Target, 4a-hydroxytetrahydrobiopterin dehydratase from Methanomicrobiales (possibly one domain of it): MECTPDQEGLAPLTRREIADLKSQVPDWRIEEGRLIRRFETAHFMDSIALVTEIARIAKEQEHYPDIRITEYRHVDVIWYSYRYGGITQNDLIMAAKVSAFAQSRSL
Starting binder, a nanobody: QVQLVESGGGLVQPGGRLRLSCAASGFRLLFDLMQWYRQSPGTERELVAAISSSGRTIDYGDSVKGRFTISRDNAKTTVYLEMNSLKPEDTATYYCSAKFLELEYWGRGTQVTVSS

Here is the predicted structure of the unmutated complex.
């Protein structure tokens, strides 16, 4: 799985495309037009380690999430393409990559 | 409805060349992987070549390395296979495949026959 470079004219997914493709990323939910997954960790440093690994995945693909750590142990990973004003196929690809990583770590 | 249509197959002499094309329709997004497979009677379908959406990742089956070249035109949603130095062993039905995440689509195939 590889993200498409931004200059290739990406457009937000339509409602129909989201309905057709959401099952490909079942652990992610759509809230306010964003693709979101919350992780729970045991300790604050585990939250930082998780963020660091997600950052490496994002850097490899040059497509970056919003990330929030709250209550030291809640890590929200949020995919949204600000350049295009919506969820694009690259957000789905990145969500799938993070899901594969999470599965490999039993998260 | 997603459709993949292969073309460019035919009969060619050993040492010859062919160019296969596979045009996809009915999918607005960019497939993250496009591939060529082939199958001869009595054998399993084998990977010939694969190319990622960016073109940065390309893979070839061992038996075709150096002779075949895969490329894609994302604007036309089309993948190509340039086949050079064709051998009788390359005789097969060639199938196009396109993937987005776990979704996978196949064409009906095009016959390539290498014979004198």
């Amino acid at each position: 799985m590889e993200c498409t470079p931004d200059q290739e004219g990406l457009a937000p997914l339509t409602r129909r495309e989201i309905a057709d493709l959401k099952s490909q990323v079942p652990d992610w939910r759509i809230e306010e037009g964003r693709l979101i997954r919350r992780f729970e960790t045991a300790h604050f440093m585990d939250s930082i380690a998780l963020v660091t690994e997600i950052a490496r995945i994002a850097k490899e693909q040059e497509h970056y999430p919003d990330i929030r750590i709250t209550e030291y142990r809640h890590v929200d990973v949020i995919w949204y393409s600000y350049r295009y004003g919506g969820i694009t196929q690259n957000d789905l690809i990145m969500a799938a990559k993070v899901s594969a990583f999470a599965q490999s770590r039993s998260l | 409805q997603v459709q993949l249509v292969e073309s460019g197959g035919g009969l060619v002499q050993p040492g010859g060349r062919l160019r296969l094309s596979c045009a996809a329709s009915g999918f607005r997004l960019l497939f993250d992987l496009m591939q060529w497979y082939r199958q001869s009677p009595g054998t399993e379908r084998e990977l010939v070549a694969a190319i990622s959406s960016s073109g940065r990742t390309i893979d070839y089956g061992d038996s075709v390395k150096g002779r075949f070249t895969i490329s894609r035109d994302n604007a036309k949603t089309t993948v190509y296979l340039e086949m050079n130095s064709l051998k009788p062993e390359d005789t097969a039905t060639y199938y196009c495949s396109a993937k987005f995440l776990e979704l996978e689509y196949w064409g009906r195939g095009t016959q390539v026959t290498v014979s004198s």

Residues are numbered sequentially along each chain as shown. No laboratory affinity measurement supports the structures or the verdicts here; both are computed predictions.

The site on the target combines two surfaces. One is a loop region, Met1 to Pro5 and Gly9 to Leu13, rich in exposed backbone and with an acidic residue at Glu2. The other is helical: Leu21, Leu92, Ile93 and Ala96 offer nonpolar surface, Gln24 and Gln89 offer polar side chains, and Glu8 and Glu17 carry negative charge.

In the starting model, the binder's CDR1 lies along the Pro12, Glu17 and Gln89 side, where Arg28 forms a salt bridge with target Glu17. CDR2 places Ser52, Ser53, Ser54 and Thr57 around target Glu2. CDR3 sets Phe100 and Leu101 against the nonpolar helical surface, with Glu102 and Leu103 at target Gln24. Each variant below is compared with the parent, meaning the best design so far.

The first variant carries p.Gly55Arg, in CDR2. For this swap, the model expects binding to rise, by a plain margin. Gly55 has no steady contact with the target, whereas Arg55 forms a salt bridge with target Glu8. Nearby, binder Asn74 gains a hydrogen bond to Glu8, and Asp32 now touches Ile93. The likely reason is charge: a positive side chain meets a negative one. This variant becomes the parent.

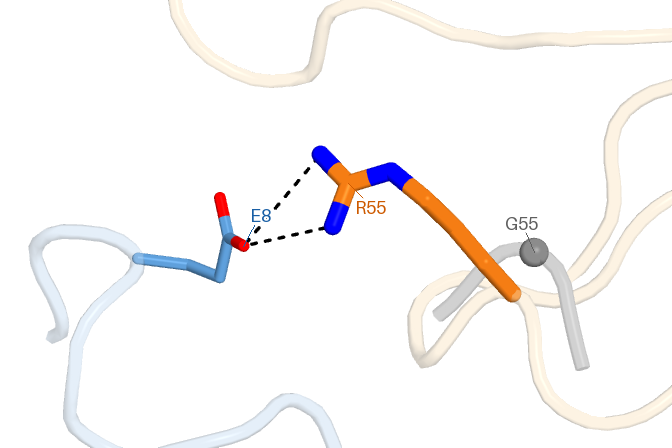
The p.Gly55Arg swap, with the old side chain in gray, the new one in orange and target residue Glu8 in blue. The close-ups each come from a single predicted structure, whose polar contacts are dashed; the text goes by what most predictions agree on, which may be fewer bonds.

The next variant joins a CDR1 swap to a CDR3 swap, p.Leu30Tyr/p.Leu101Ala. Once the pair is introduced, the binder becomes a much weaker binder, by prediction. In the parent, Leu30 rests on target Thr4 and its backbone hydrogen-bonds to Gln89, while Leu101 covers Gln24 and Ile93. The model cannot place either new side chain with confidence, so the contacts do not explain the fall. Alanine's smaller nonpolar surface may contribute, but the pair cannot be separated here. The parent stays.

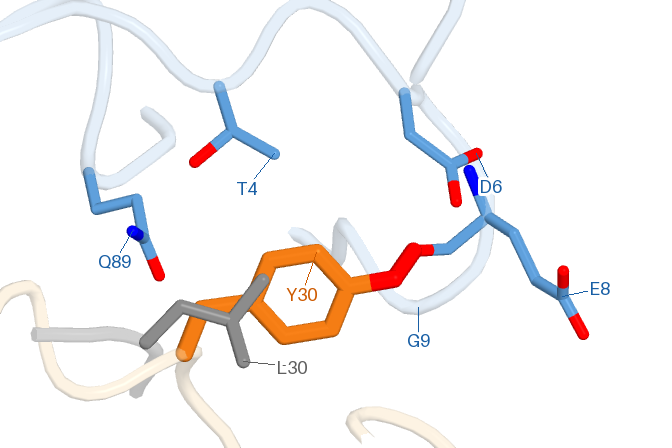
The p.Leu30Tyr swap, shown with target residues Thr4, Asp6, Glu8, Gly9 and Gln89.

Position 30 is swapped alone in p.Leu30His. Basically, this pushes predicted binding upward, and by a large margin. Leu30 touches only Thr4 and uses its backbone to bond with Gln89. His30 keeps both contacts, adds packing against Glu8 and Gln89, and hydrogen-bonds through its side chain to the backbone of Glu8 and Gly9. Arg28 loses its packing on Glu17, evidently a tolerable cost. The gain probably reflects a polar ring that can bond with exposed loop backbone, which leucine cannot do. This variant becomes the parent.

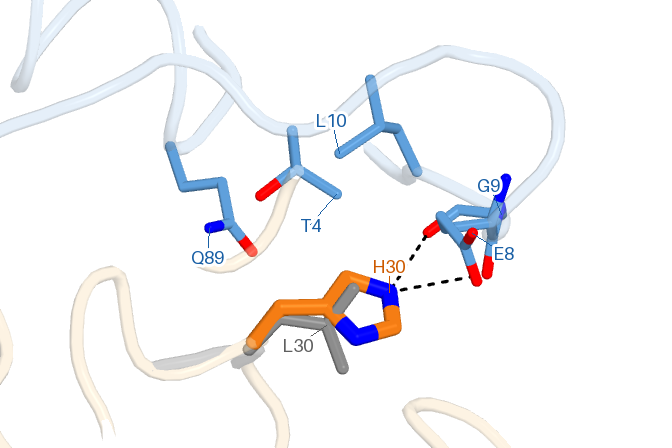
The p.Leu30His swap, shown with target residues Thr4, Glu8, Gly9, Leu10 and Gln89.

In CDR2, p.Ser52Gly removes a side chain facing target Glu2. The change seems to do nothing to predicted binding. Ser52 hydrogen-bonds to Glu2 and packs against it; Gly52 makes only slight contact there. In exchange, the backbones of Ser53 and Ser54 bond to Glu2, and the Ser53 side chain bonds to the backbone of Cys3. His30 no longer packs on Glu8. The new bonds from the neighboring serines may offset the lost hydroxyl. The parent is unchanged.

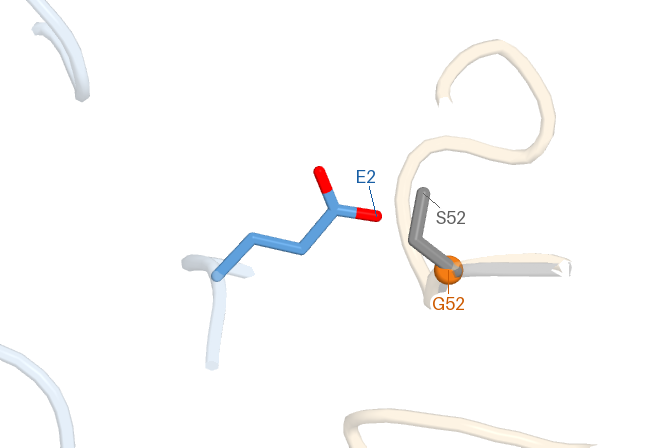
The p.Ser52Gly swap, shown with target residue Glu2.

Two positions along, the variant is p.Ser54Val. As far as binding the target goes, this swap is predicted to be strongly detrimental. Ser54 hydrogen-bonds to target Glu2 and packs on Pro5. Val54 keeps Pro5 and adds Thr4, but has no bond to Glu2, and Ser52 loses its own bond to Glu2 as well. Asp32 shifts its packing from Ile93 to Met1. The likely reason is polarity: valine cannot replace a hydroxyl beside a charged carboxylate. The parent is kept.

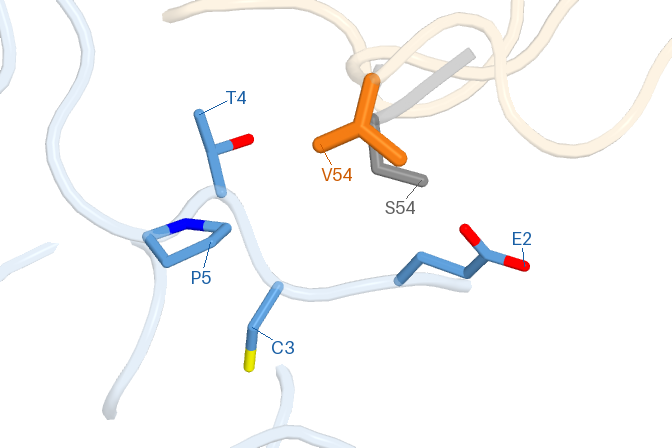
The p.Ser54Val swap, shown with target residues Glu2, Cys3, Thr4 and Pro5.

Two neighboring CDR3 residues change together in p.Phe100Met/p.Leu101Ile. If the pair is introduced, the predicted verdict for binding will be impairment, of plain size. Phe100 spans target Leu21, Gln89, Leu92 and Ile93; Met100 retains only Leu21 and Gln89. Ile101 keeps Met1 and Gln24, trading Ile93 for Leu92 and Ala96. Glu102 loses its backbone bond to Gln24, and Leu29 gains packing on Glu17. The shrunken footprint at position 100 may matter most, though this variant cannot prove it. The parent remains.

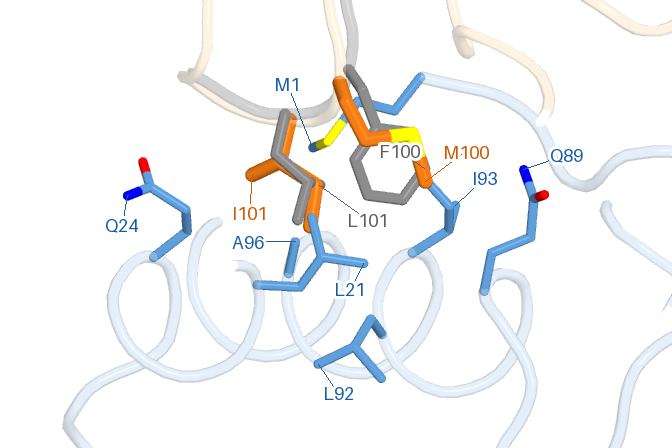
The p.Phe100Met and p.Leu101Ile swaps, shown with target residues Met1, Leu21, Gln24, Gln89, Leu92, Ile93 and Ala96.

At the far end of CDR2, the variant is p.Thr57Ser. For this swap, the model expects binding to hold. Thr57 hydrogen-bonds to target Glu2, and so does Ser57. The simplest inference is that the hydroxyl does the work here and threonine's extra methyl adds little. The parent carries on.

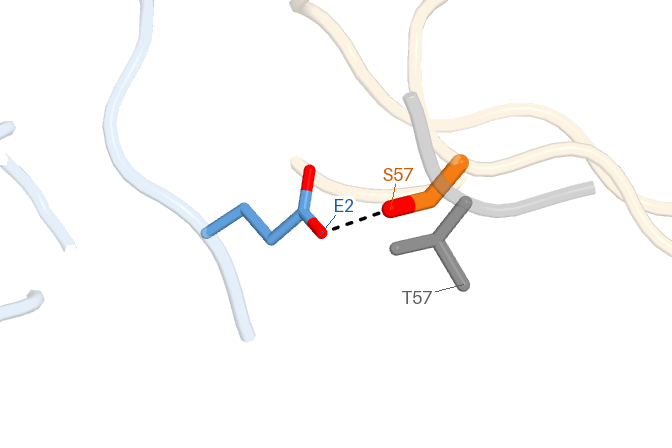
The p.Thr57Ser swap, shown with target residue Glu2.

The glycine at position 52 returns with a CDR3 partner in p.Ser52Gly/p.Glu102Gln. Once both are introduced, the binder becomes neither a tighter nor a weaker binder, according to the prediction. Gly52 again barely meets Glu2, while the backbones of Ser53 and Ser54 bond to it. At position 102, the backbone hydrogen bond to target Gln24 survives. Since p.Ser52Gly alone was also neutral, the glutamine appears neutral too, perhaps because it remains polar and leaves the backbone contact intact. The parent does not change.

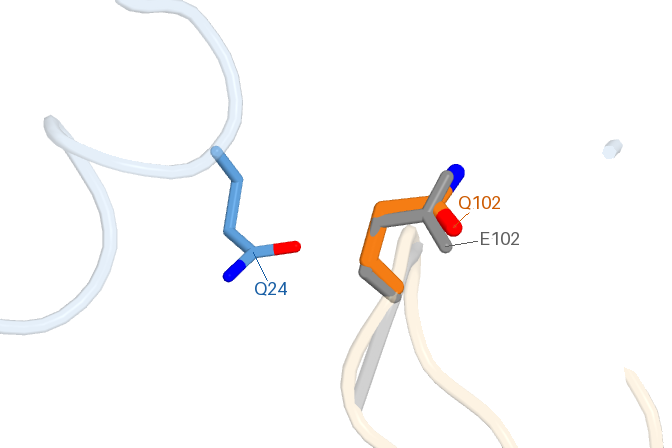
The p.Glu102Gln swap, shown with target residue Gln24.

The same glycine is next paired with isoleucine in CDR3, as p.Ser52Gly/p.Leu101Ile. Basically, the pair pushes predicted binding upward, by a plain margin. Leu101 packs on target Met1, Gln24 and Ile93; Ile101 keeps all three and adds Leu92 and Ala96. Arg28 regains packing on Glu17, Asp32 reaches Met1, and Ser53 bonds to the backbone of Cys3, while His30 loses Glu8. Because the glycine alone was neutral, the isoleucine probably brings the gain through wider nonpolar contact, although a joint effect is possible. This variant becomes the parent.

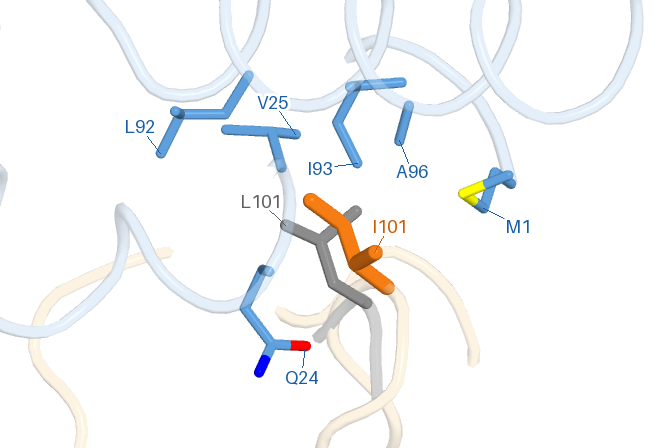
The p.Leu101Ile swap, shown with target residues Met1, Gln24, Val25, Leu92, Ile93 and Ala96.

Position 30 is revisited with p.His30Tyr. The change seems to do nothing to predicted binding. Tyr30 keeps histidine's packing on Thr4 and Gln89, its side-chain bonds to the backbone of Glu8 and Gly9, and its backbone bond to Gln89. It adds packing on Glu8 and Leu10, while Ser53 loses its bond to the Cys3 backbone and Arg55 its packing on Glu8. Both side chains are polar and aromatic, which may be why they are interchangeable. The parent stays in place.

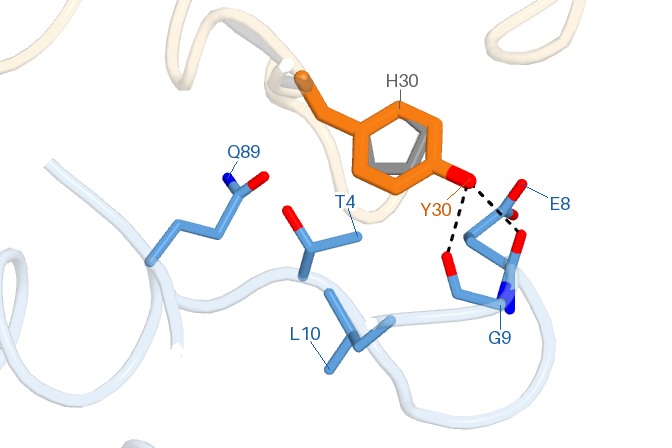
The p.His30Tyr swap, shown with target residues Thr4, Glu8, Gly9, Leu10 and Gln89.

Also in CDR1, the variant is p.Arg28His. As far as binding the target goes, this swap is predicted to be strongly detrimental. Arg28 hydrogen-bonds to the backbone of Pro12, and both packs on and forms a salt bridge with Glu17. His28 only grazes Glu17. Ser53 gains a bond to the Glu2 backbone, evidently too little to compensate. The loss fits histidine being shorter and less reliably charged than arginine. The parent is retained.

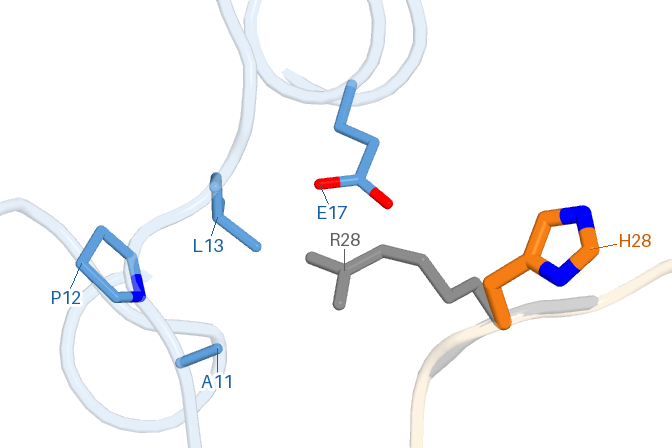
The p.Arg28His swap, shown with target residues Ala11, Pro12, Leu13 and Glu17.

A CDR2 swap and a CDR3 swap come together in p.Ser53Asp/p.Phe100Arg. If the pair is introduced, the predicted verdict for binding will be severe impairment. In the parent, Ser53 bonds to Glu2, the Cys3 backbone and Thr4, and Phe100 covers Leu21, Gln89, Leu92 and Ile93. Neither new side chain has a dependable modelled position, so no contact explains the drop. A charged arginine would suit that nonpolar surface poorly, but the aspartate's share is unknown. The parent holds its place.

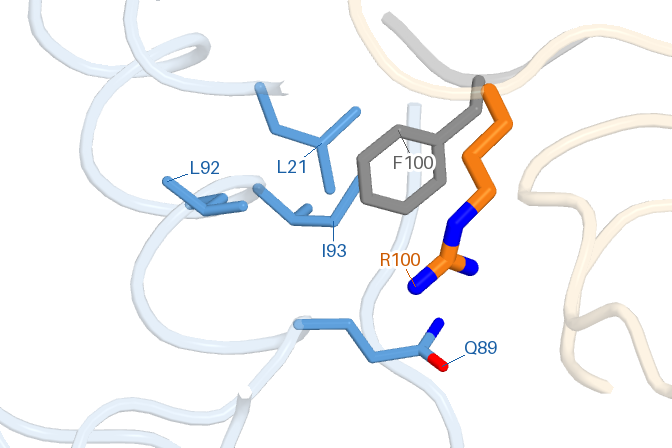
The p.Phe100Arg swap laid onto the earlier design's pose, shown with target residues Leu21, Gln89, Leu92 and Ile93.

Back in CDR2, the variant is p.Ser54Glu. For this swap, the model expects binding to fall, and by a large margin. Ser54's side-chain bond to target Glu2 gives way to a backbone bond, with packing on Glu2 and Pro5. Arg55 gains a backbone bond to Glu2 but no longer packs on Glu8, Asn74 loses its bond to Glu8, and Arg56 reaches the backbone of Glu60. The likely problem is charge, since one glutamate is brought against another. The parent is not replaced.

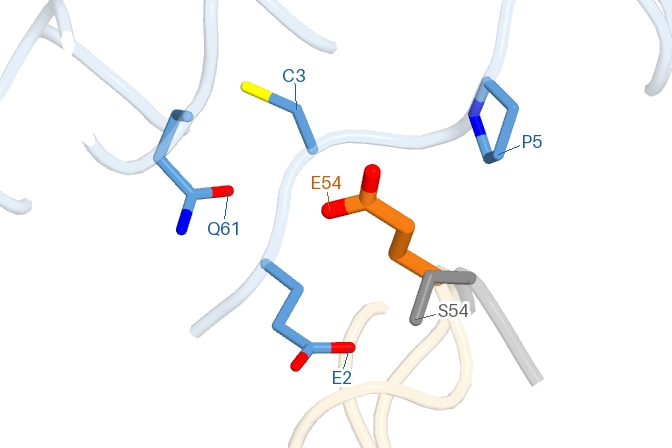
The p.Ser54Glu swap, shown with target residues Glu2, Cys3, Pro5 and Gln61.

The same position takes a large aromatic side chain in p.Ser54Trp. Once this is introduced, the binder becomes a weaker binder, by a plain predicted margin. Trp54 packs on Glu2, Pro5, Gln61 and Glu62, a broader footprint than serine's, and its backbone bonds to Glu2. Yet the serine's side-chain bond to Glu2 is gone, Ser53 no longer packs on Thr4, and Arg55 no longer packs on Glu8. Bulk seems a poor exchange for a small polar group here. The parent persists.

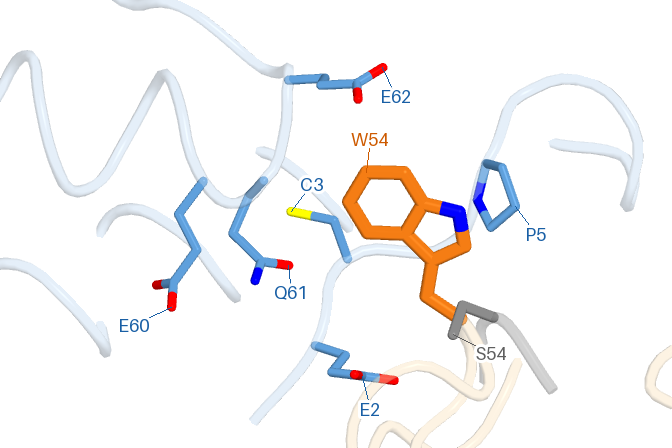
The p.Ser54Trp swap, shown with target residues Glu2, Cys3, Pro5, Glu60, Gln61 and Glu62.

Near the end of CDR3, the variant is p.Leu103Thr. Basically, this swap pushes predicted binding downward, and far. Leu103 packs on target Gln24 and bonds to it through its backbone. Thr103 has a side-chain hydrogen bond to Gln24 instead, without the packing or the backbone bond. The loss of leucine's nonpolar bulk is a plausible cause. The parent is unaltered.

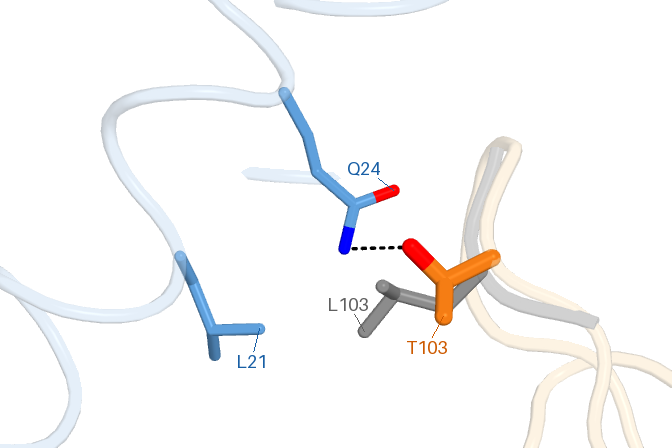
The p.Leu103Thr swap, shown with target residues Leu21 and Gln24.

CDR1 and CDR2 change together in p.Leu29Lys/p.Ser54Leu. The double change seems to hurt predicted binding badly. Lys29 keeps leucine's packing on Leu13 and Gln89, adds Leu21, and forms a salt bridge with Glu17, where Arg28 loses its packing. Leu54 packs on Glu2, Cys3 and Pro5 and has a backbone bond to Glu2, but serine's side-chain bond is lost, as are Ser53's contacts with Thr4. That lost polar group may contribute; the lysine's own effect cannot be isolated. The parent stands.

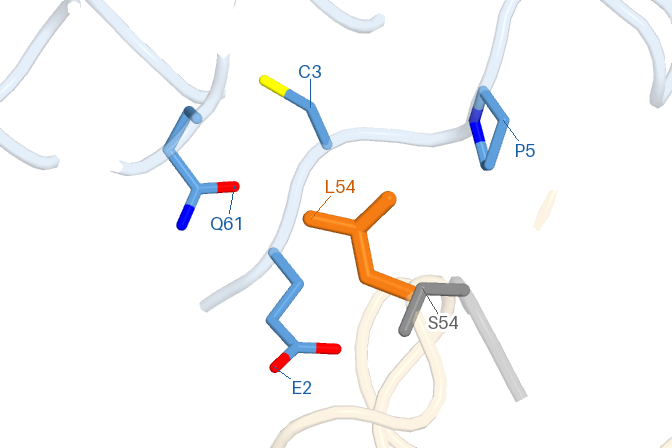
The p.Ser54Leu swap, shown with target residues Glu2, Cys3, Pro5 and Gln61.

In CDR3, the variant is p.Glu102Ile. As far as binding the target goes, this swap is predicted to be detrimental, by a plain margin. The backbone bond to Gln24 survives, and Ile102 even adds packing on Gln24. Elsewhere, Arg28 loses its packing on Glu17 and Ser53 its bond to the Cys3 backbone. The local contacts do not explain the fall; a preference for a polar side chain is possible, since glutamine appeared tolerable here. The parent is therefore unchanged.

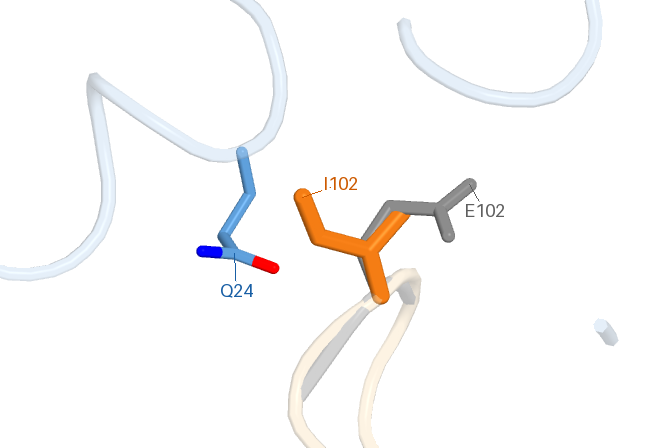
The p.Glu102Ile swap, shown with target residue Gln24.

The best design overall is thus the parent carrying p.Leu30His/p.Ser52Gly/p.Gly55Arg/p.Leu101Ile, predicted to bind far better than the starting nanobody.

Final binder: QVQLVESGGGLVQPGGRLRLSCAASGFRLHFDLMQWYRQSPGTERELVAAIGSSRRTIDYGDSVKGRFTISRDNAKTTVYLEMNSLKPEDTATYYCSAKFIELEYWGRGTQVTVSS

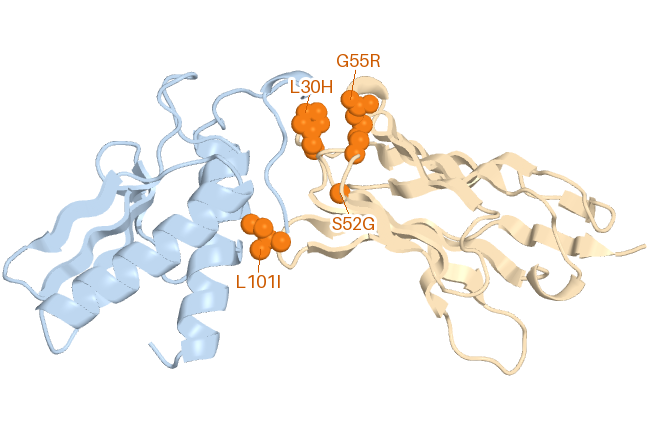
The whole final complex, with the target in pale blue, the binder in pale orange and the side chains that differ from the start as orange spheres.

What the predictions favor on this target is a binder that matches each patch with its own chemistry. At the acidic residues, they favor arginine: Arg28 for Glu17 and the Pro12 backbone, and Arg55 for Glu8. Histidine is a poor substitute at position 28. At position 30, a polar aromatic side chain suits the Glu8 and Gly9 backbone, and histidine and tyrosine score alike once the rest of the interface is in place.

Around target Glu2, small hydroxyl side chains do well. Position 54 is the most demanding: valine, glutamate and tryptophan each weaken predicted binding on their own, and leucine does so alongside a second swap. Serine should stay there. Position 57 accepts serine or threonine, and position 52 can be glycine. Ser53 makes several contacts worth keeping, though its only swap came with another.

Against Leu21, Leu92, Ile93 and Ala96, the predictions favor nonpolar side chains. Phe100 looks valuable, but both of its replacements were tested in pairs, so its importance is likely rather than shown. Isoleucine at 101 is favored beside an intact Phe100, with the same caution about pairing. Leu103 should remain leucine at Gln24, while position 102 appears to prefer a polar residue. Leu29 is best left alone, since its one replacement was never tested by itself.

The main things to avoid are added negative charge near Glu2, bulk or grease in place of Ser54, and the loss of Arg28 or Leu103. More contacts do not guarantee a better prediction: Trp54 touches more of the target than serine does, and still fares worse.